# Side-chain swaps in a helical minibinder against a Patescibacteria response regulatory domain

Target, a response regulatory domain-containing protein from the Patescibacteria group (possibly one domain of it): MTKNPEKISRVILVIEDDEPTREAILWKLNKSGYQGDSAGDGIAGLEMLKQKQYSGVLLDLRMPRGDGYYFMEEKNKDQELKKVPVIVFSNFSQPEFVNRSLELGAKGYLVKAQHSVDQIVEELTNCLENGICSIDR

Starting binder, 74 residues: NLLRRYRRAVRRARRRFRQAYRRRLRNFRRNGRRDNRDGFYEDIYELYRSYQRELEQLYQQYQQQLRRLRRRRQ

This is the structural model for those sequences.
């Protein structure tokens, strides 16, 4: 086993229903030193959380089956899963979506249209490593 | 109405993004080498960035048109 920088050992679960978007985000995570897994909906995401340890979740809110709110609600019912930090990554910028996500325990909220993927990975890193999590308004 | 036109424009942009992704994926599977994966994903990343910029522009245009319509009705 190699000596690991903390960044190399981190695994992020990306929950996003749009395959090209998932692939773009996963590639950028990998180039930034993370290991990335992905799920296409909240139901699949919950199953993956039960099977593997993740440092964090990057979560889209709108998905056809098992949306992001469903994912967070179900995650919160499990004492171990609720410990895994969630950063929402969404096209929605209205306060009700942001506030709802925060009420459900999201650590951060990033609006897709306001950030490059590079910036989202940087924000993810700050949140997980330094506890400084961005909430777009 | 404005909302329906906006939603249609967003669906059209997503379709173009998905089609462009599929074309690049097919080309990569047909002609790509394992050591050329970074080039492929770099292209996908740039497609995604372009798609997101288009979505932002569409949203801003829609909001601007909504403000104009509400002002004319007052």
């Amino acid at each position: 086993m190699t000596k690991n920088p903390e960044k190399i050992s981190r695994v992020i679960l990306v929950i996003e229903d749009d395959e090209p978007t998932r692939e773009a985000i996963l590639w950028k995570l990998n180039k930034s030193g993370y290991q990335g897994d992905s799920a296409g909906d909240g139901i699949a995401g919950l199953e993956m959380l039960k099977q593997k340890q993740y440092s964090g979740v990057l979560l889209d809110l709108r998905m056809p089956r098992g949306d992001g709110y469903y994912f967070m609600e179900e995650k919160n019912k499990d004492q171990e899963l609720k410990k895994v930090p969630v950063i929402v990554f969404s096209n929605f910028s209205q306060p009700e979506f942001v506030n709802r996500s925060l009420e459900l325990g999201a650590k951060g909220y990033l609006v897709k249209a306001q950030h490059s993927v590079d910036q989202i990975v940087e924000e993810l890193t700050n949140c997980l490593e330094n506890g400084i999590c961005s909430i777009d308004r | 109405n404005l909302l329906r036109r906006y939603r249609r424009a967003v669906r059209r942009a997503r379709r173009r993004f998905r089609q462009a992704y599929r074309r690049r994926l097919r080309n990569f599977r047909r002609n790509g080498r394992r050591d050329n994966r970074d080039g492929f994903y770099e292209d996908i990343y740039e497609l995604y960035r372009s798609y997101q910029r288009e979505l932002e522009q569409l949203y801003q245009q829609y909001q601007q048109q909504l403000r104009r319509l509400r002002r004319r009705r007052q």

In the starting model, the binder's first helix placed Phe17 and Tyr21 on target Pro20, while Arg18 formed a salt bridge with target Asp18. On the second helix, Tyr41, Glu42 and Tyr45 lay against target Trp27, and Asp38 paired with target Lys31. Further along, Tyr45, Tyr48 and Glu56 reached a stretch of the target running from Ala113 to Asp118.

All structures and outcomes described here were predicted by computation, and none was tested experimentally. Each variant was built on and compared with the reference, the best design up to that point, beginning with the starting binder.

## 1. Arg18Tyr, Tyr41Leu and Tyr45Ile

The modelled interface after Arg18Tyr, Tyr41Leu and Tyr45Ile was plausibly far less stable. The variant could not be placed reliably, so its contacts were unknown. It gave up the charge that paired with target Asp18, both aromatic rings on target Trp27, and Tyr45's hydrogen bond to target Asp118. Any of these losses could have mattered.

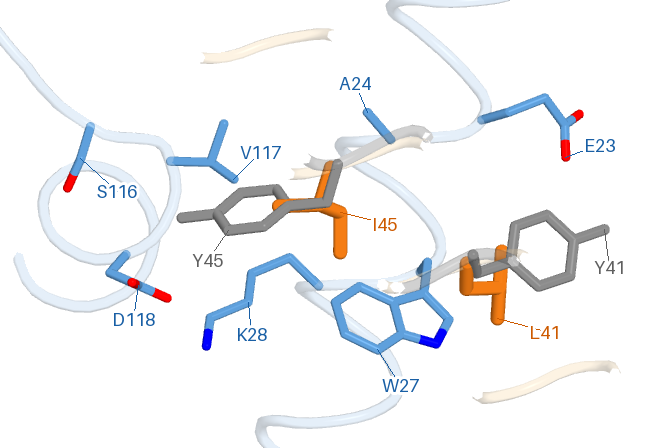
Tyr45Ile and Tyr41Leu laid onto the earlier pose near target Trp27, Val117 and Asp118, with old side chains gray, new ones orange and target residues blue. The close-ups each come from a single predicted structure, whose polar contacts are dashed; some don't hold up in repeat predictions, and the text doesn't count them.

## 2. Tyr21Lys

In the Tyr21Lys variant, predicted recognition of the target was poorer, and no dependable binding arrangement emerged. Tyr21 had rested on target Pro20. Aromatic rings stack well against proline, and a flexible, charged lysine was probably a weak substitute.

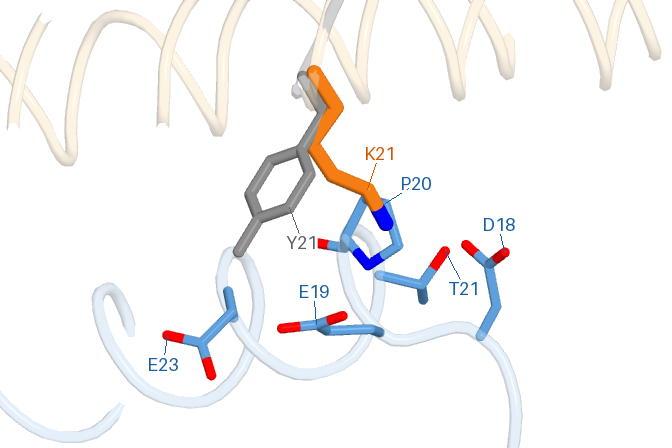
Tyr21Lys laid onto the earlier pose near target Glu19, Pro20 and Glu23.

## 3. Phe17Met and Tyr48Phe

Predicted affinity following Phe17Met and Tyr48Phe turned out lower. Phe17 had touched target Pro20, and Tyr48 had covered target Thr21, Ala24 and Val117. Both swaps preserved hydrophobic character, but the variant's position on the target was too uncertain to explain the decline.

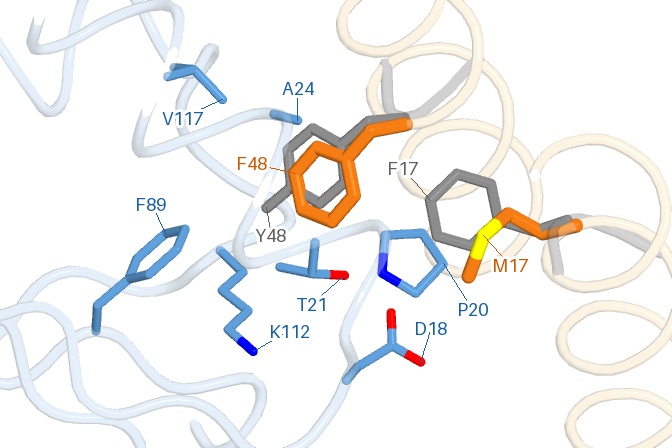
Tyr48Phe and Phe17Met laid onto the earlier pose near target Pro20, Thr21, Ala24 and Val117.

## 4. Tyr41Glu, Glu42Ile and Tyr48Leu

The computed effect of Tyr41Glu, Glu42Ile and Tyr48Leu was strongly unfavorable for binding, with no trustworthy pose. Both Tyr41 and Glu42 had flanked target Trp27, while Tyr48 had lain on target Thr21, Ala24 and Val117. Replacing a ring with a carboxylate beside the indole may have been costly, although the swaps could not be separated.

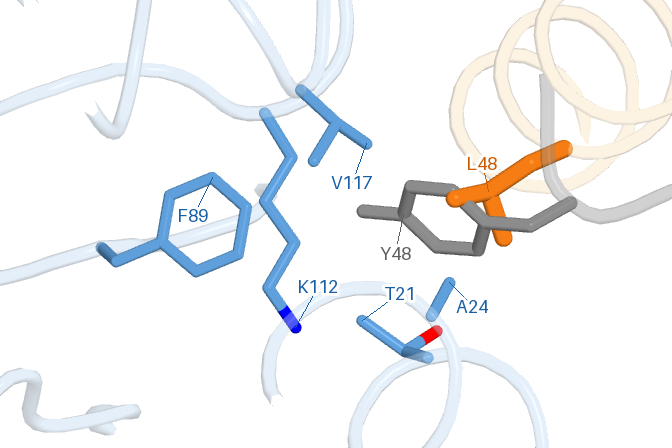
Tyr48Leu near target Thr21, Ala24 and Val117.

## 5. Ile44Gln and Tyr45Leu

After Ile44Gln and Tyr45Leu, the predicted interface was plausibly much less stable, and the binder again lacked a well-defined placement. Ile44 had only grazed target Pro20 and Ala24, whereas Tyr45 had engaged target Trp27, Val117 and Asp118. As in variant 1, an aliphatic residue at position 45 may have offered too little surface and no polar group.

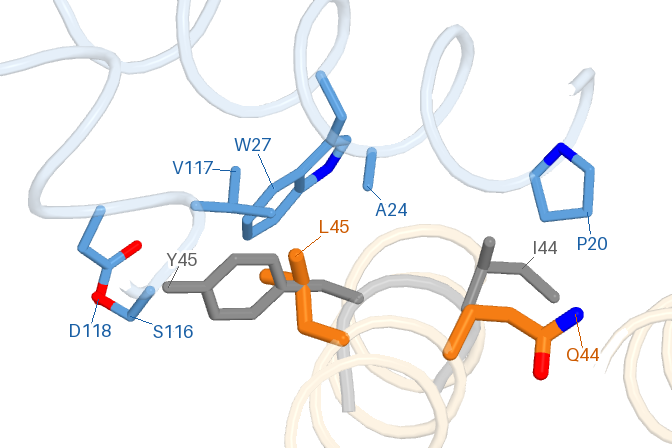
Tyr45Leu and Ile44Gln near target Pro20, Ala24, Trp27, Val117 and Asp118.

## 6. Tyr45Trp and Tyr48Val

With Tyr45Trp and Tyr48Val, modelled recognition of the target was far better. Tyr45 had lain on target Trp27 and Val117 and hydrogen-bonded to target Asp118. Trp45 instead settled against target Thr21, Ile25, Ser116 and Val117 and hydrogen-bonded to the target's His115 backbone. Position 48 moved from target Thr21, Ala24 and Val117 to target Pro20 and Thr21.

Elsewhere, Phe17 gained contact with target Asp18, Ile44 with target Pro20, and Arg49 bonded to the target's Ala113 backbone. The smaller valine may have made room for the indole one helical turn away, but neither swap was tried alone. Both were carried forward in the new reference.

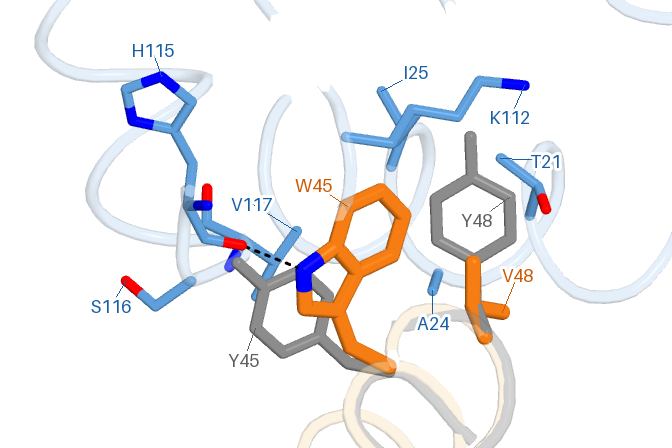
Tyr45Trp and Tyr48Val, with the old binder laid onto the new pose, near target Thr21, Ile25, His115 and Val117.

## 7. Arg49Leu and Tyr59Val

Computed affinity following Arg49Leu and Tyr59Val was much lower. Arg49 had hydrogen-bonded to the target backbone at Ala113 and His115; leucine, lacking a side-chain donor, merely rested on target Lys112 and Ala113. Tyr59 had covered target Phe92, Gln94 and Phe97 and bonded to target Glu96, while valine made no lasting contact. The variant thus appeared to loosen two separate attachments.

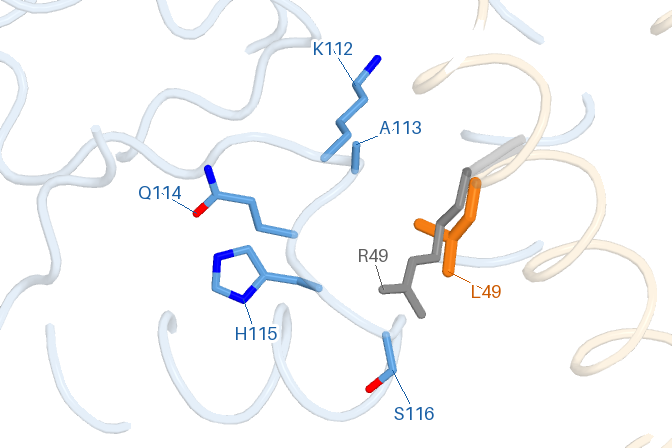
Arg49Leu near target Lys112, Ala113 and His115.

## 8. Ile44Leu and Val48His

Ile44Leu with Val48His was predicted to be highly unfavorable for binding. Position 44 shifted from target Pro20 to Ala24, and His48 touched target Thr21 and Lys112, so neither residue still covered the proline. Trp45 exchanged target Thr21 for Ala24, Tyr41 left target Ala24, and Arg37 left target Trp27. A larger, polar side chain at 48 may have disturbed this closely fitted patch, though Leu44 could also have contributed.

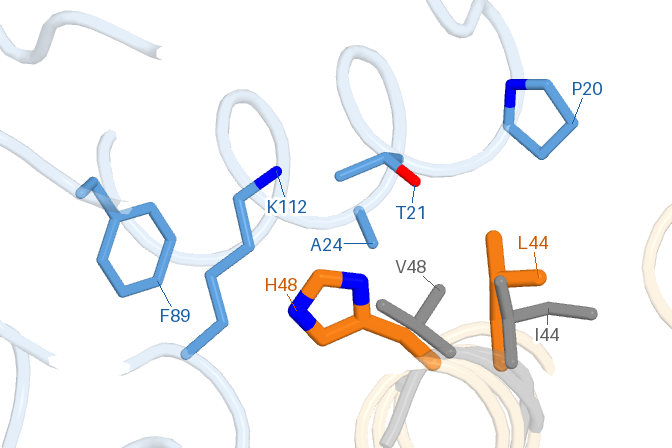
Val48His and Ile44Leu near target Pro20, Thr21, Ala24 and Lys112.

## 9. Tyr21Met, Arg37Trp and Arg49Thr

The computed interface after Tyr21Met, Arg37Trp and Arg49Thr was plausibly far less stable. No reliable complex was obtained. The swaps removed the ring on target Pro20, changed a contact with target Trp27, and shortened the side chain that had reached the target's Ala113 and His115 backbone. Their individual shares remained unresolved.

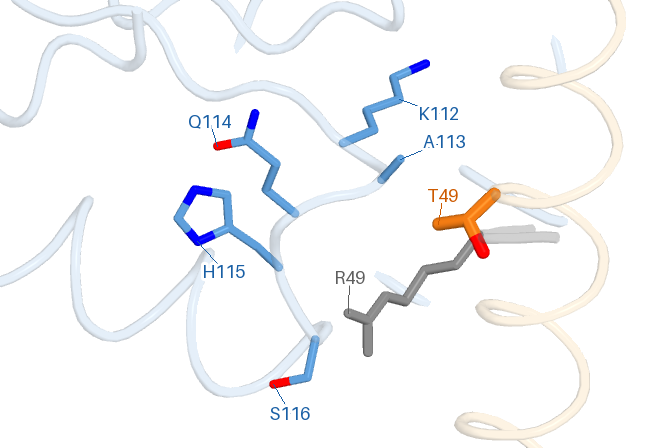
Arg49Thr near target Ala113, Gln114 and His115.

## 10. Asp38Ile, Arg49Leu and Tyr59Asn

In the variant combining Asp38Ile, Arg49Leu and Tyr59Asn, predicted recognition was much poorer. Ile38 could reproduce neither the aspartate's hydrogen bond to target Trp27 nor its salt bridge with target Lys31. Leu49 again lacked the arginine's backbone bonds. Asn59 still touched target Phe92 and bonded to target Gln94, but no longer reached target Glu96 or Phe97. The damage was probably spread along the second helix.

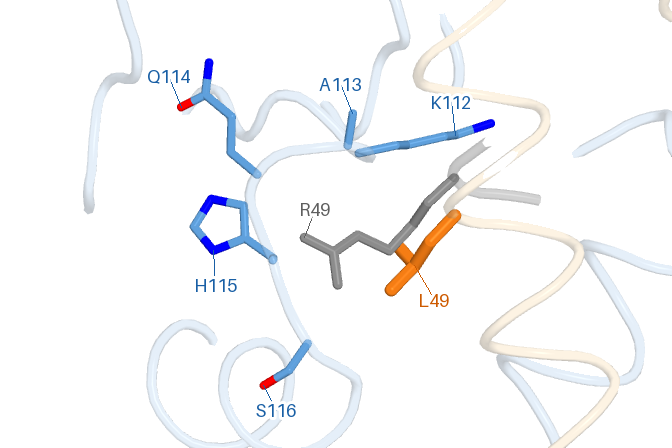
Arg49Leu near target Lys112, Ala113 and His115.

## 11. Arg14Tyr, Arg18Trp and Tyr21Phe

Expected affinity following Arg14Tyr, Arg18Trp and Tyr21Phe turned out far lower. The arginines had formed salt bridges with target Asp17 and Asp18, respectively. Tyr14 only brushed target Asp18, Trp18 lay on target Glu19 and Pro20, and Phe21 preserved the contact with target Pro20. Gln52 gained a hydrogen bond to target Asn91. Losing positive charge opposite this acidic patch was a likely, though not isolated, cause.

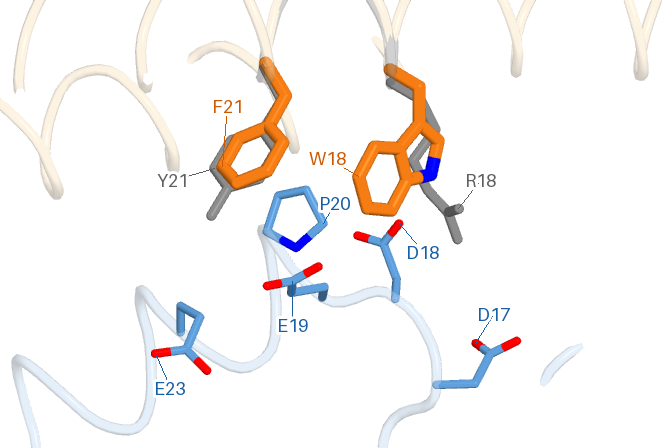
Arg18Trp and Tyr21Phe near target Asp18, Glu19 and Pro20.

## 12. Val48Ala

The modelled effect of Val48Ala was unfavorable for binding. Valine had fitted against target Pro20 and Thr21, whereas alanine hardly reached the threonine. Trp45 also traded target Thr21 for Ala24. Together with variant 8, this suggested that position 48 needed enough bulk to fill the space beside the tryptophan without crowding it.

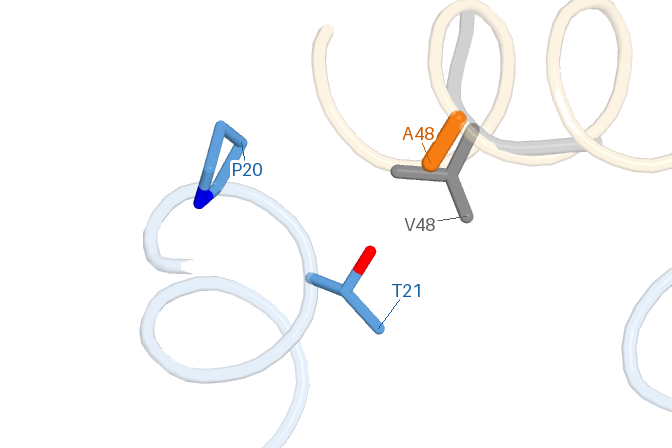
Val48Ala near target Pro20 and Thr21.

## 13. Arg49Leu

With Arg49Leu alone, the predicted interface was plausibly less stable. Leucine lost the bonds to the target's Ala113 and His115 backbone and only skimmed target Lys112 and His115. Arg37 also left target Trp27, and Glu56 lost its hydrogen bond to target Ser93, although Trp45 gained target Ala24. This isolated the arginine's value, probably as a long donor to backbone carbonyls. The decline was milder than in variants 7 and 10, implying that their additional swaps carried a cost too.

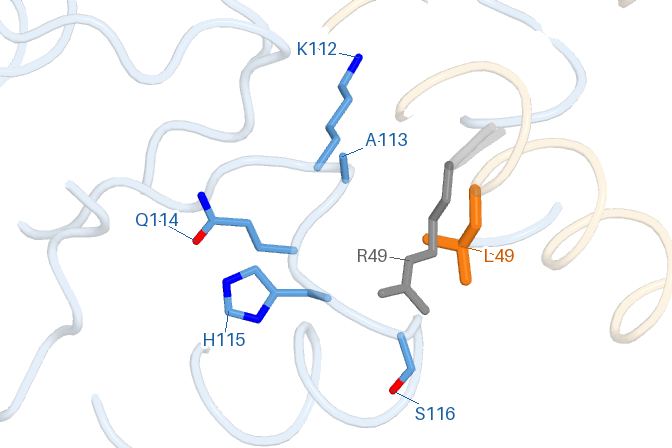
Arg49Leu near target Lys112, Ala113 and His115.

## 14. Phe17Asn

In the Phe17Asn variant, computed recognition of the target was better. Phenylalanine had lain on target Asp18 and Pro20; asparagine hydrogen-bonded to that aspartate. Arg22 gained a salt bridge with target Glu19, while Arg18 lost its bridge with target Asp18. A small amide probably suited the carboxylate better than a nonpolar ring did. Asn17 joined Trp45 and Val48 in the reference.

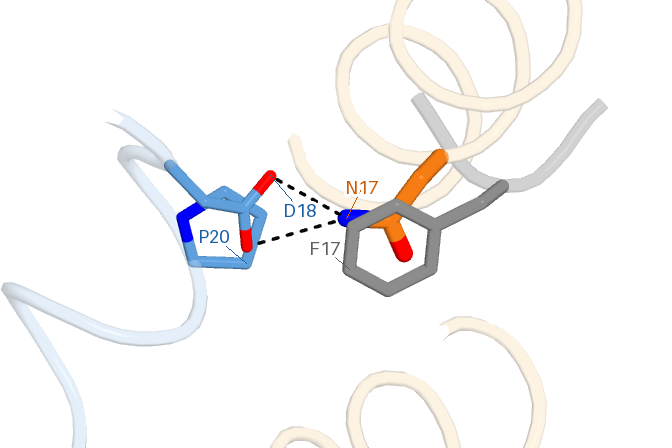
Phe17Asn near target Asp18 and Pro20.

## 15. Tyr21Val

Predicted affinity following Tyr21Val was much lower. Tyrosine had spanned target Glu19, Pro20 and Glu23, but valine reached only the proline. Bonds from Arg14, Asn17 and Arg22 to target Asp17, Asp18 and Glu19, respectively, also disappeared. Arg18 recovered its bridge with target Asp18 and Arg49 bonded to the target's His115 backbone, evidently without compensating. The broad ring may have positioned the first helix for its polar contacts.

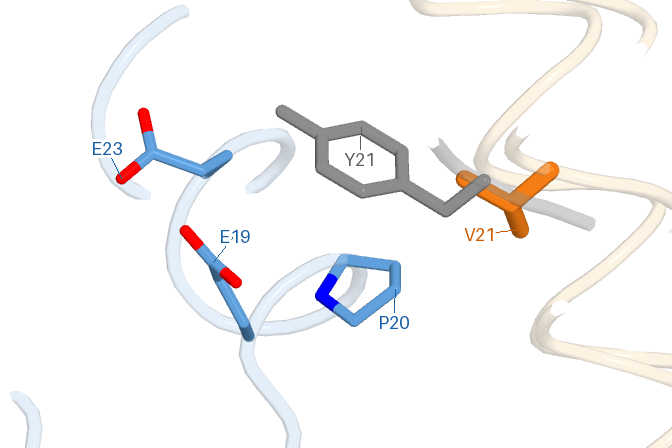
Tyr21Val near target Glu19, Pro20 and Glu23.

## 16. Arg18Asn, Tyr21Val and Arg37Asp

Arg18Asn, Tyr21Val and Arg37Asp together had a strongly unfavorable predicted effect on binding. Position 18 remained marginal, Asp37 lost the arginine's faint contact with target Trp27, and Val21 again touched only target Pro20. Hydrogen bonds from Asn17 to target Asp18 and from Asp38 to target Trp27 vanished, as did Tyr41's contact with target Glu23. Given variant 15, the valine alone could have accounted for a large decline.

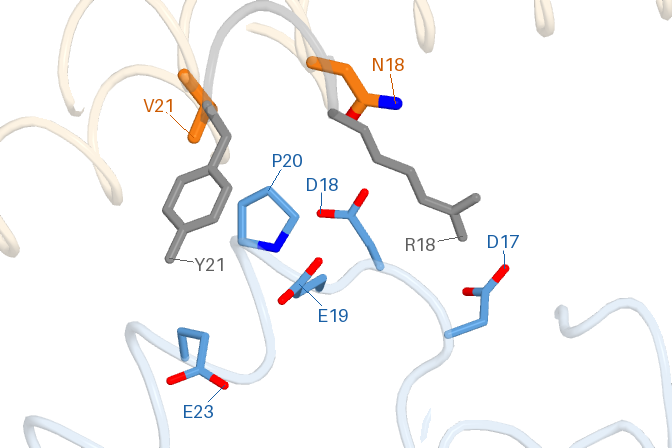
Tyr21Val and Arg18Asn near target Asp18, Glu19, Pro20 and Glu23.

## 17. Glu42Tyr, Gln52Ser and Glu56Asp

The modelled interface after Glu42Tyr, Gln52Ser and Glu56Asp was plausibly more stable. Glu42 had sat close to the similarly charged target Asp118; tyrosine hydrogen-bonded to it and lay against target Trp27 and Val117. Gln52 had rested on target Asn91 and Lys112, whereas serine bonded to that asparagine's side chain and backbone and touched target Ala113. Asp56 retained the bond to target Ser93, added bonds to its backbone and to target Gln94, and contacted target Phe92.

Trp45 gained target Lys112, Leu55 gained target Phe92, and Arg49 bonded to the target's His115 backbone, while Arg22 lost its bridge with target Glu19. Relief of charge repulsion and a closer approach to the loop may both have helped. All three swaps were kept.

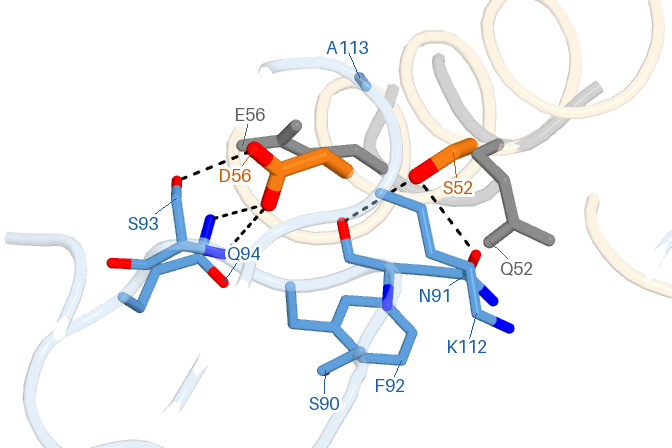
Gln52Ser and Glu56Asp near target Asn91, Phe92, Ser93 and Gln94.

## The best design and what the target favored

Variant 17 was the best overall, carrying Phe17Asn, Glu42Tyr, Tyr45Trp, Tyr48Val, Gln52Ser and Glu56Asp. It was predicted to bind far better than the starting design, with a confidently modelled interface.

Final binder: NLLRRYRRAVRRARRRNRQAYRRRLRNFRRNGRRDNRDGFYYDIWELVRSYSRELDQLYQQYQQQLRRLRRRRQ

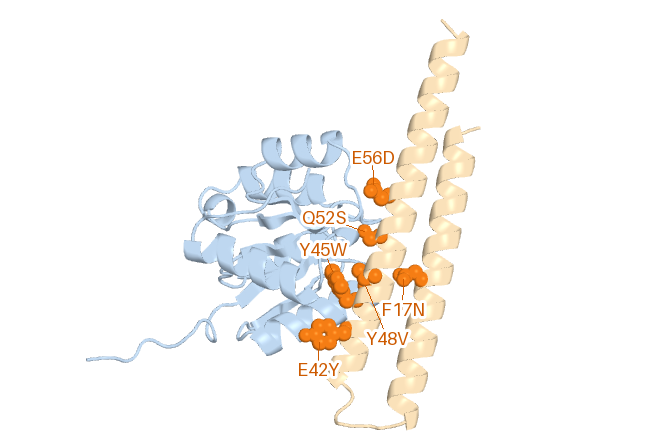
The whole final complex, with the target pale blue, the binder pale orange and side chains that differ from the start shown as orange spheres.

At the center of the interface, the predictions favored a large aromatic donor, Trp45, against target Thr21, Ile25 and Val117, with compact, branched Val48 and Ile44 covering target Pro20. They also favored Arg49 bonding to the target's Ala113 and His115 backbone and, on the first helix, a broad ring at 21 with a small amide at 17 facing target Asp18.

Support for the remaining positions came only from combined swaps. It pointed to tyrosines at 41 and 42 around target Trp27, an acid at 38 for target Lys31, and arginines on the first helix facing the target's acidic patch. It also pointed to short polar residues at 52 and 56 along the target's Asn91–Gln94 loop, with Tyr59 reaching target Phe97.

The predictions most directly disfavored valine or lysine at 21, alanine at 48 and leucine at 49. Less directly, they argued against aliphatic residues at 45, histidine at 48, smaller side chains at 59 and a negative charge beside target Asp118.